Client: The target is a KaiC domain-containing protein from the DPANN group: MEDKLSGRVIERESIGINNVDKMIQGGVPRGGIVGLSGPPGVGKSIFTLHFLLQGARQGQKCVYINLEEPEGNIINMINQFEFSKEFLDFVDKEKIVIRCFTYPEYEKIYSDLFQKIREDNSINRLVIDSFNCFFPSAFNPESLSLSGEVNIRRMINQAFSMFRRKGLTTILILEMQLDKQTRFYYNIPHLVDGIINLDFLELGAIERRIFIPKMRWTNQYRESKSYEINKKGIVVRGE

The starting minibinder is: PDFDEDEEDTDYIKLHAYFLMGLVMNGAPTERLQRFKEDIWNKLTKKEQEKFIKILKYVAKELGATKEELDKAIDTLLN

This is the structural model for those sequences.
């Protein structure tokens, strides 16, 4: 409503976690690319289940790509939550499409993912879990040169251009760990439209915190909030 | 450039042209190049293959590829 008064309408895609959506004026910008960062065990994959489920509830077609775990592990994760029956019903109806690669073969991933995106204009939401693994095996990882690093950044730019052109609202899971294949991804925060950070507060009692340092076209909430992971999924504490 | 940057499939073709040049410039084994040919190039229409070659030359220049590297990429696709 307020955006219409400015003469521009920013359509938003809700994450489906009420207190997260409030932090970003109702959701991520439609067609935007958002990085979701944080250490292992903090709940990044679970966070994206909410995003996919919310899309399917709104009649959207959603795609989930996993590059690290077999499908059975993803199904087991889904089954831990009260929304599992609803989620898996959307999977059965192909409103949520899950594709898992236990050994990333970039040629196969490119054929399955990018061909589908090119041909299927009905896809609304995309999750890639994790994006660190998406391009590293395209080249010889033992001898990756400086020109190879530039090339990978160019590939990322073209993939992002395609995602934006097709209107995909995308969450990229980022593992912020140093190794040969992933150091290029330190520049990814400059290429994305938003960043959502999930982290542990490691002084004293262990606590999970969500913080949103960047979201383009958004006056996002500027402080962190506590959240829990329980049988309802991710639950962010109200203030 | 010798192609329409705003055409719908240009992003797709350009992504894969960068992929192929990356494989070649970093010394990927012949098996990887053949998988690229089979899984990507062979699935393109003839018109798309012609566009791919134009884009590949542009990408090779942008990346600073040698003539030998570009020739190897093209030879992989055509032979």
């Amino acid at each position: 409503m307020e955006d219409k008064l400015s003469g521009r309408v920013i359509e938003r895609e809700s994450i489906g976690i009420n207190n997260v959506d409030k932090m970003i004026q109702g959701g991520v910008p439609r067609g935007g690319i958002v990085g979701l960062s944080g250490p292992p065990g903090v709940g990044k994959s679970i966070f994206t289940l909410h995003f996919l489920l919310q899309g399917a509830r709104q009649g959207q077609k959603c795609v989930y790509i996993n590059l690290e775990e077999p499908e059975g592990n993803i199904i087991n994760m889904i089954n831990q939550f009260e929304f599992s029956k609803e989620f898996l019903d959307f999977v059965d109806k192909e409103k949520i499409v899950i594709r898992c690669f236990t050994y990333p073969e970039y040629e196969k991933i490119y054929s399955d993912l990018f061909q589908k995106i090119r041909e299927d204009n009905s896809i609304n939401r995309l999750v890639i879990d994790s994006f660190n693994c998406f391009f590293p095996s395209a080249f010889n990882p033992e001898s990756l040169s400086l020109s190879g690093e530039v090339n990978i950044r160019r590939m990322i730019n073209q993939a992002f251009s395609m995602f934006r052109r097709k209107g995909l609202t995308t969450i990229l899971i980022l593992e912020m760990q140093l190794d040969k294949q992933t150091r290029f991804y330190y520049n990814i925060p400059h290429l994305v439209d938003g960043i959502i950070n999930l982290d542990f507060l490691e002084l004293g009692a262990i606590e999970r915190r969500i913080f949103i340092p960047k979201m383009r076209w958004t006056n996002q909430y500027r402080e962190s909030k506590s959240y829990e992971i329980n049988k309802k999924g991710i639950v962010v504490r109200g203030e | 450039p010798d192609f329409d940057e705003d055409e719908e499939d240009t992003d797709y073709i350009k992504l894969h042209a960068y992929f192929l040049m990356g494989l070649v410039m970093n010394g990927a084994p012949t098996e990887r190049l053949q998988r690229f040919k089979e899984d990507i190039w062979n699935k393109l229409t003839k018109k798309e293959q012609e566009k791919f070659i134009k884009i590949l030359k542009y990408v090779a220049k942008e990346l600073g590829a040698t003539k030998e590297e570009l020739d190897k990429a093209i030879d992989t696709l055509l032979n």

How does it sit?

Consultant: Its first helix lays Tyr12, Leu15, His16 and Phe19 across a largely hydrophobic target patch of Tyr110, Phe114, Met155 and Met162. Around it, binder Asp11, Glu48 and Arg32 form salt bridges with target Arg165, Arg118 and Glu107. Throughout, residues numbered above 100 are the target's, and the others named are the binder's. All structures and outcomes come from computed models, not from measurement.

Client: What does D11K+G22H+M25L do?

Consultant: It is predicted to be severely damaging against the parent, the best design so far. The mutant has no reliable placement. Lysine puts a positive charge where Asp11 pairs with target Arg165, a plausible cause, though the other mutations may contribute.

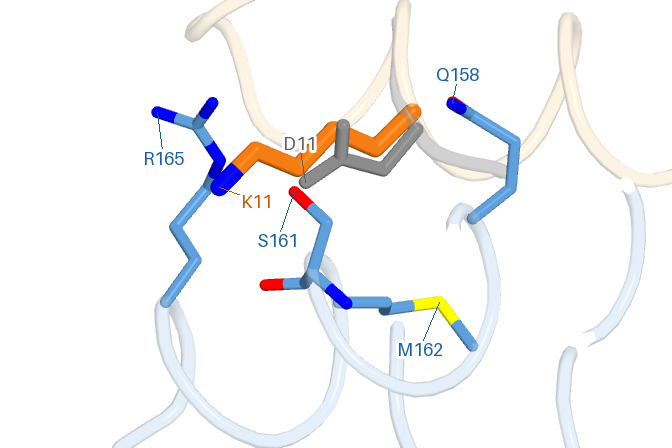
D11K overlaid on the parent's pose, with the old side chain gray, the new one orange, and target residues including Ser161 and Arg165 blue. Only one of the repeated predictions is pictured each time, with dashes for its possible hydrogen bonds; the text follows the consensus of the predictions, so the two can differ.

Client: And D11R+Y12E?

Consultant: This is also predicted to be very damaging, with no dependable pose. Arginine probably repels target Arg165, while glutamate removes the ring lying against Phe114 and Met162.

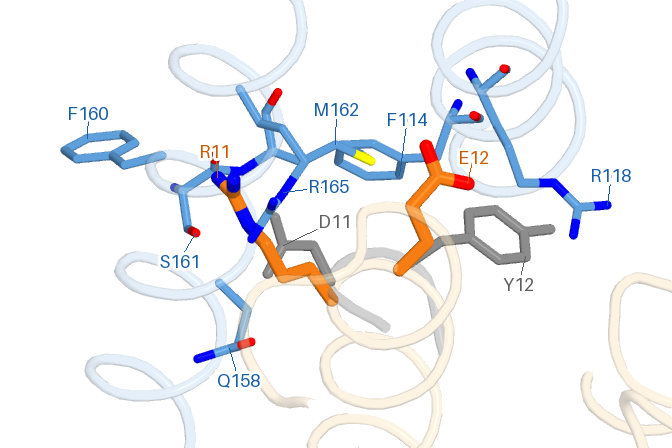
D11R+Y12E on the parent's pose, near target Phe114, Met162 and Arg165.

Client: What about D11E+Y12K+N26E?

Consultant: It is predicted to be heavily damaging, and the docking becomes uncertain. Keeping position 11 acidic is not enough when Tyr12 loses its ring and a charge replaces Asn26 beside target Phe139.

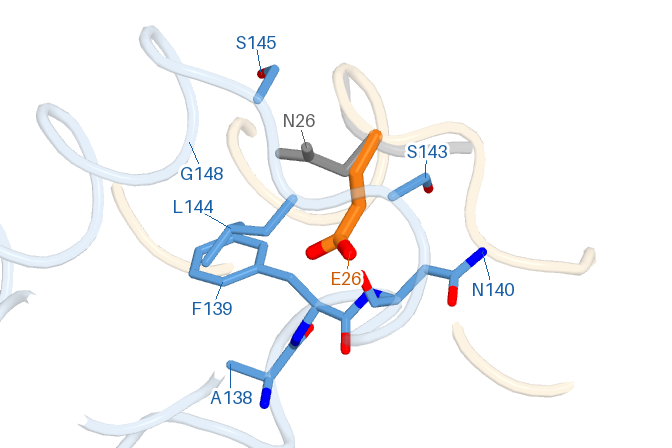
N26E on the parent's pose, near target Phe139, Asn140 and Ser143.

Client: How does D6E+M25H fare?

Consultant: It is predicted to be damaging. His25 gains a hydrogen bond to target Ser147, but Tyr12 loses its bond to Gln115, and packing against Tyr110 and Ala138 thins. Those losses may outweigh the gain.

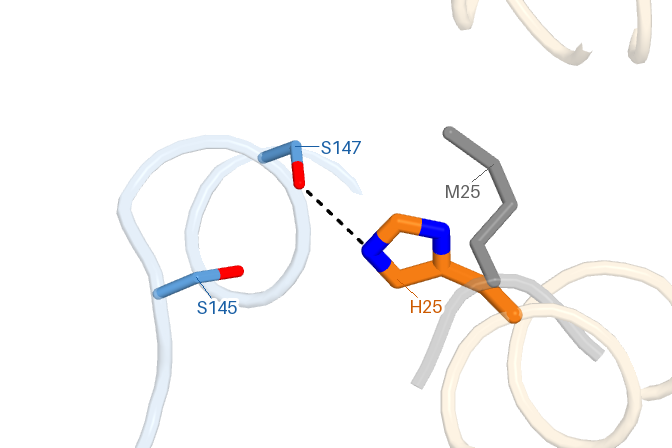
M25H with target Ser145 and Ser147.

Client: And Y12D+E48S?

Consultant: The pair is predicted to be highly damaging, leaving no trustworthy pose. Both original residues hold target Arg118, Tyr12 by packing and Glu48 by charge, and the shorter replacements probably cannot.

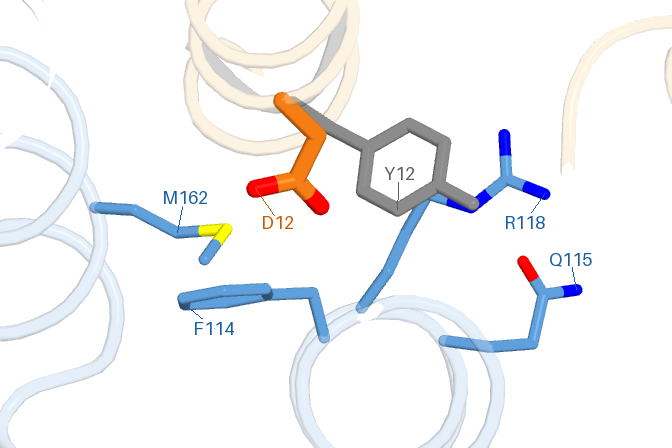
Y12D on the parent's pose, near target Phe114 and Arg118.

Client: What happens with K14L+Y18R+F19L?

Consultant: It is predicted to be severely damaging, and the binder finds no clear seat. Tyr18 rests against target Arg154, so an arginine there could be repelled, although this mutant alone cannot separate the three mutations.

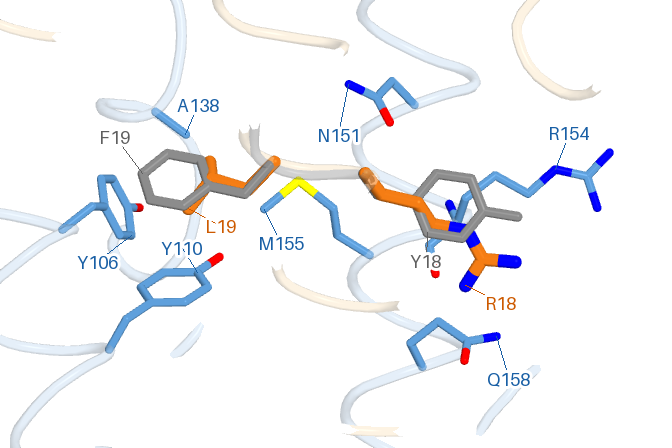
Y18R+F19L on the parent's pose, near target Tyr110, Arg154 and Met155.

Client: What about D6A+K14R?

Consultant: This mutant is predicted to be damaging. Arg14 meets target Gln158 as lysine does, but Asp6's faint contact with Arg165 disappears, Asp9 stops packing against Arg118, and Asp11 lets go of Ser161. The acidic loop and the start of the helix may sit less well.

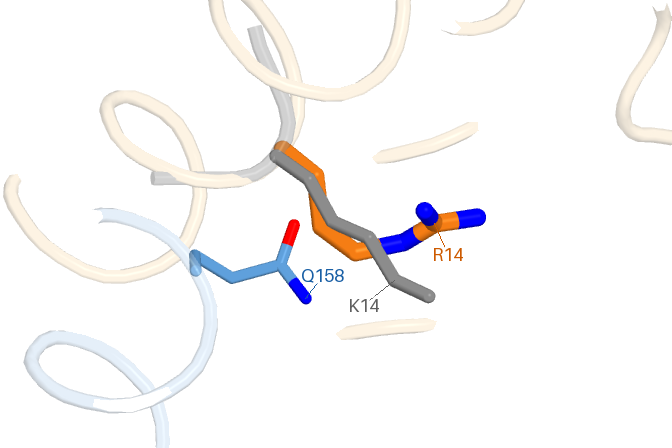
K14R with target Gln158.

Client: And K14L+F19L?

Consultant: That is predicted to be strongly advantageous, and it becomes the parent. Leu14 keeps the contact with target Gln158, while Leu19 retains Tyr110 and Met155 from phenylalanine's wider footprint. Binder Glu8 and Asp9 gain salt bridges to Arg165, and Asp11 bonds to the Met162 backbone, perhaps outweighing losses such as the Tyr12 bond to Gln115. Neither leucine can be credited alone, but the comparison singles out Y18R as what spoils K14L+Y18R+F19L.

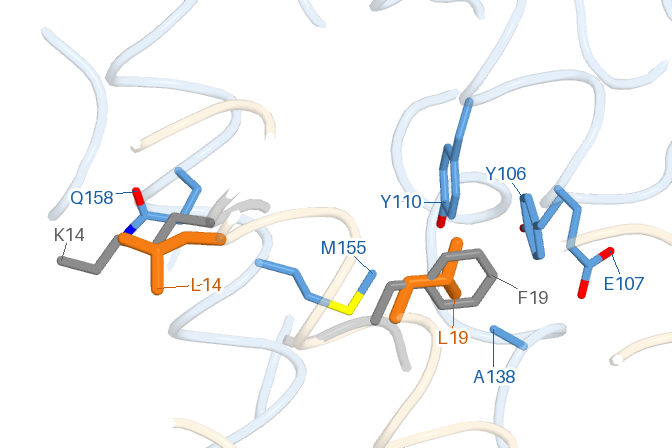
K14L+F19L with target Tyr110, Met155 and Gln158.

Client: How does D11L+Y18N do?

Consultant: It is predicted to be very damaging, with no settled placement. Leucine cannot reproduce Asp11's polar bonds to target Ser161 and Arg165, and asparagine offers Met155 less surface than Tyr18 does. Either might contribute.

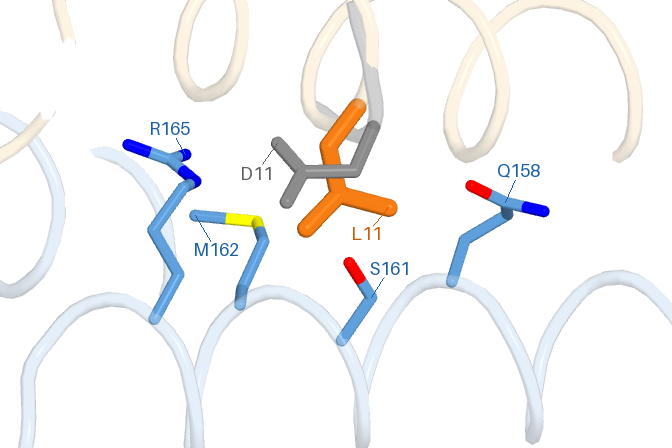
D11L on the parent's pose, near target Ser161, Met162 and Arg165.

Client: And D11Y+M25R+R35Y?

Consultant: Together they are predicted to be severely damaging, and the pose is unreliable. Met25 and Arg35 only graze the target, so trading Asp11's charge for a bulky ring is the likeliest cause.

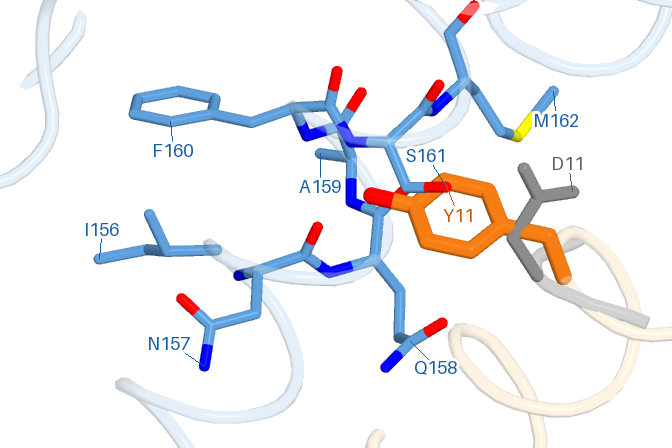
D11Y on the parent's pose, near target Gln158, Ser161 and Met162.

Client: What does L19G+R32A do?

Consultant: It is predicted to be highly damaging, without a convincing docking. Glycine removes the side chain covering target Tyr110 and Met155 and may loosen the helix, while alanine cannot keep Arg32's salt bridge to Glu107.

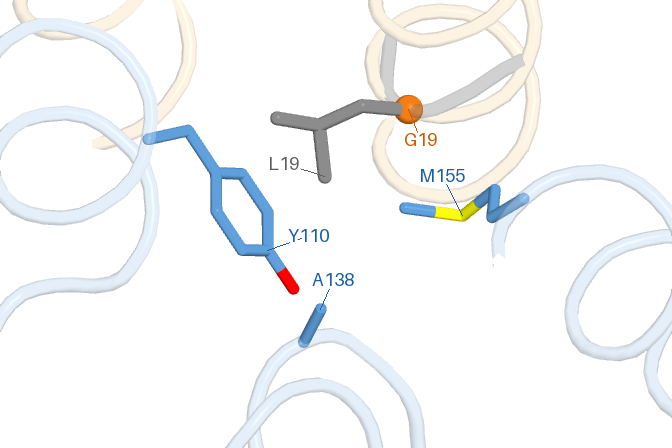
L19G on the parent's pose, near target Tyr110, Ala138 and Met155.

Client: What about E8A+N26L?

Consultant: That pair is predicted to be strongly damaging. Leu26 still lies against target Phe139, but Ala8 gives up salt bridges to Arg165 and Lys166, and Asp9 loses its own to Arg165. Binder Glu7 picks up Arg165, apparently without compensating.

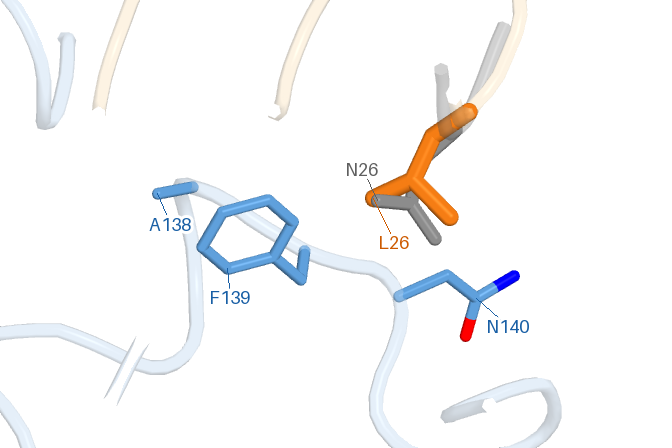
N26L with target Ala138, Phe139 and Asn140.

Client: And L14H+L63I?

Consultant: It is predicted to be very damaging, leaving the placement in doubt. Leu14 touches target Gln158, and Leu63, in the third helix, touches Val150 and Asn151. These modest contacts don't explain so large an effect.

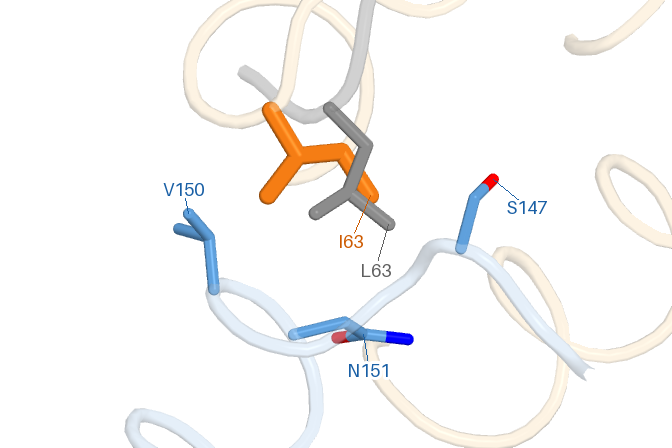
L63I with target Ser147, Val150 and Asn151.

Client: How does Y18S+M21I+D39Y fare?

Consultant: It is predicted to be advantageous and takes over as parent. Ser18 keeps the backbone hydrogen bond to target Asn151 and the contact with Met155, so the ring appears dispensable here. Ile21 makes no lasting contact. In the second helix, Tyr39 lies against Glu107 and Lys108 and adds a backbone hydrogen bond to Ser111. Replacing an acid near Glu107 may help, though no mutation is isolated.

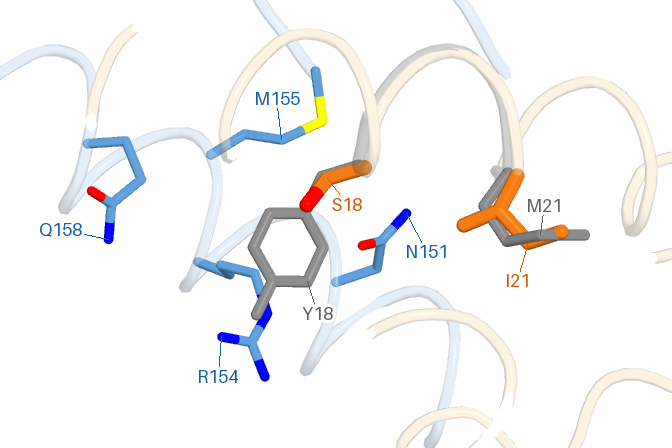
Y18S+M21I with target Asn151, Arg154 and Met155.

Client: What happens with D9Y+D11V+F36K?

Consultant: This mutant is predicted to be severely damaging and has no dependable pose. Asp9 and Phe36 only brush the target in this parent, so suspicion falls on valine, which cannot replace Asp11's bonds to Ser161 and Arg165.

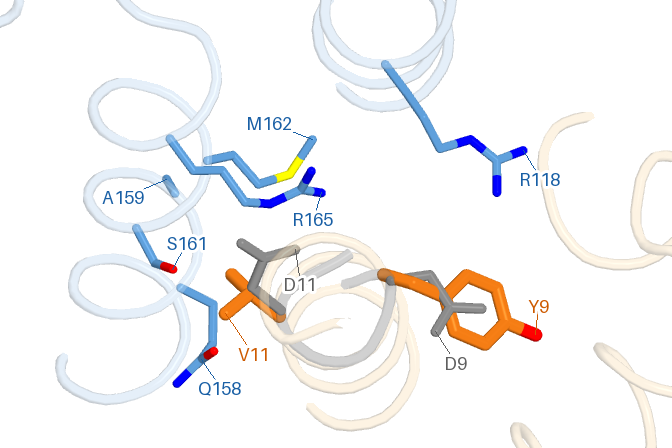
D9Y+D11V on the parent's pose, near target Arg118, Ser161 and Arg165.

Client: And E8R+Y12M?

Consultant: It is predicted to be highly damaging, with the docking unresolved. Arginine may turn Glu8's attraction to target Arg165 into repulsion, and flexible methionine may cover Phe114 and Met162 less well than tyrosine.

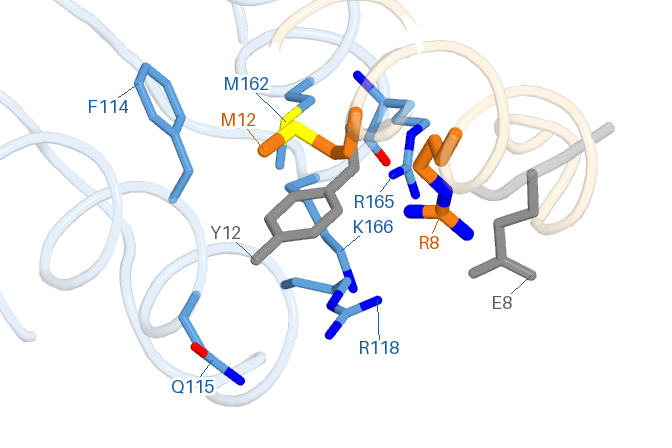
E8R+Y12M on the parent's pose, near target Phe114, Met162 and Arg165.

Client: What about I13F+H16S?

Consultant: The pair is predicted to be advantageous and is carried forward. Ser16 gives up histidine's contact with target Phe114 but hydrogen-bonds to Tyr110 through backbone and side chain, while Phe13 only skims Arg118. Tyr12 and Leu15 gain packing against Tyr110, so the smaller serine may let the helix settle, though the credit can't be divided.

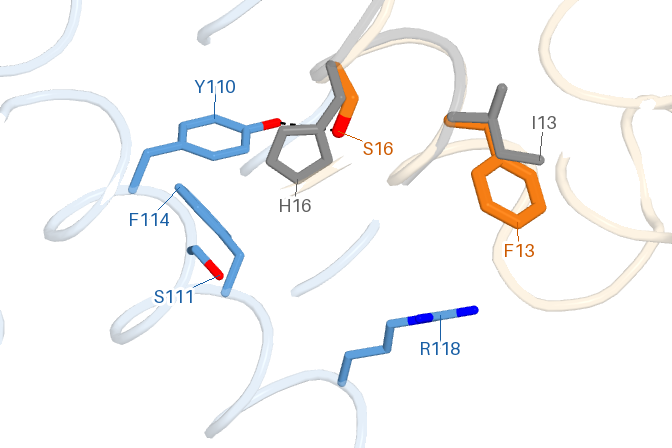
I13F+H16S with target Tyr110, Phe114 and Arg118.

Client: And Y12W+M25E+F36N?

Consultant: It is predicted to be very damaging, with no clear seat. Tryptophan may be too large for Tyr12's place among target Tyr110, Phe114, Arg118 and Met162. Met25 and Phe36 hardly meet the target, but changing them could disturb the binder's fold.

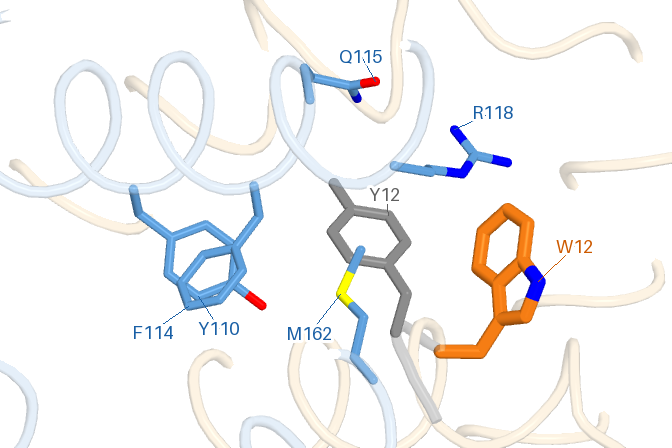
Y12W on the parent's pose, near target Tyr110, Phe114 and Gln115.

Client: Which design is best overall?

Consultant: The one carrying I13F+K14L+H16S+Y18S+F19L+M21I+D39Y, a combination predicted to be strongly advantageous over the start: PDFDEDEEDTDYFLLSASLLIGLVMNGAPTERLQRFKEYIWNKLTKKEQEKFIKILKYVAKELGATKEELDKAIDTLLN

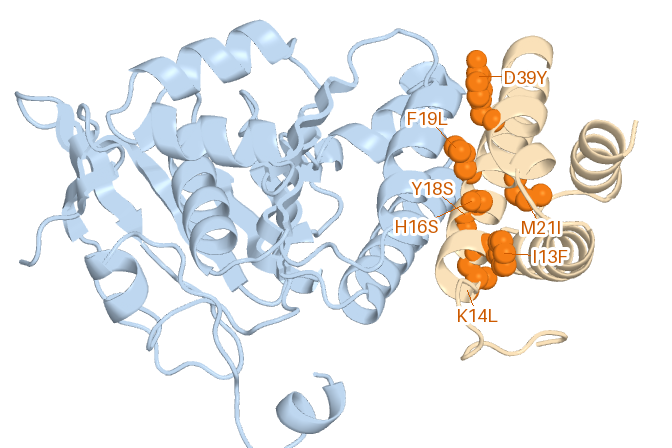
The final complex, target pale blue and binder pale orange, with side chains that differ from the start as orange spheres.

Client: What does this target want from a binder?

Consultant: The predictions favor a helix presenting tyrosine at 12 and leucines at 15 and 19 to the patch around target Tyr110, Phe114 and Met155, with Leu14 beside Gln158. Small, hydrogen-bonding serines suit 16 and 18, and Leu23 and Asn26 cover Phe139. Around that core, Asp11, the acidic loop and Glu48 face Arg165 and Arg118, while Arg32, Arg35 and Tyr39 meet Glu107.

They disfavor arginine at 18 and, less certainly, removing the loop's acids or stripping the side chains at 19 and 32. Every mutant replacing Asp11 or Tyr12 is predicted to be severely damaging, so keeping both is the safer choice, although neither is ever changed alone.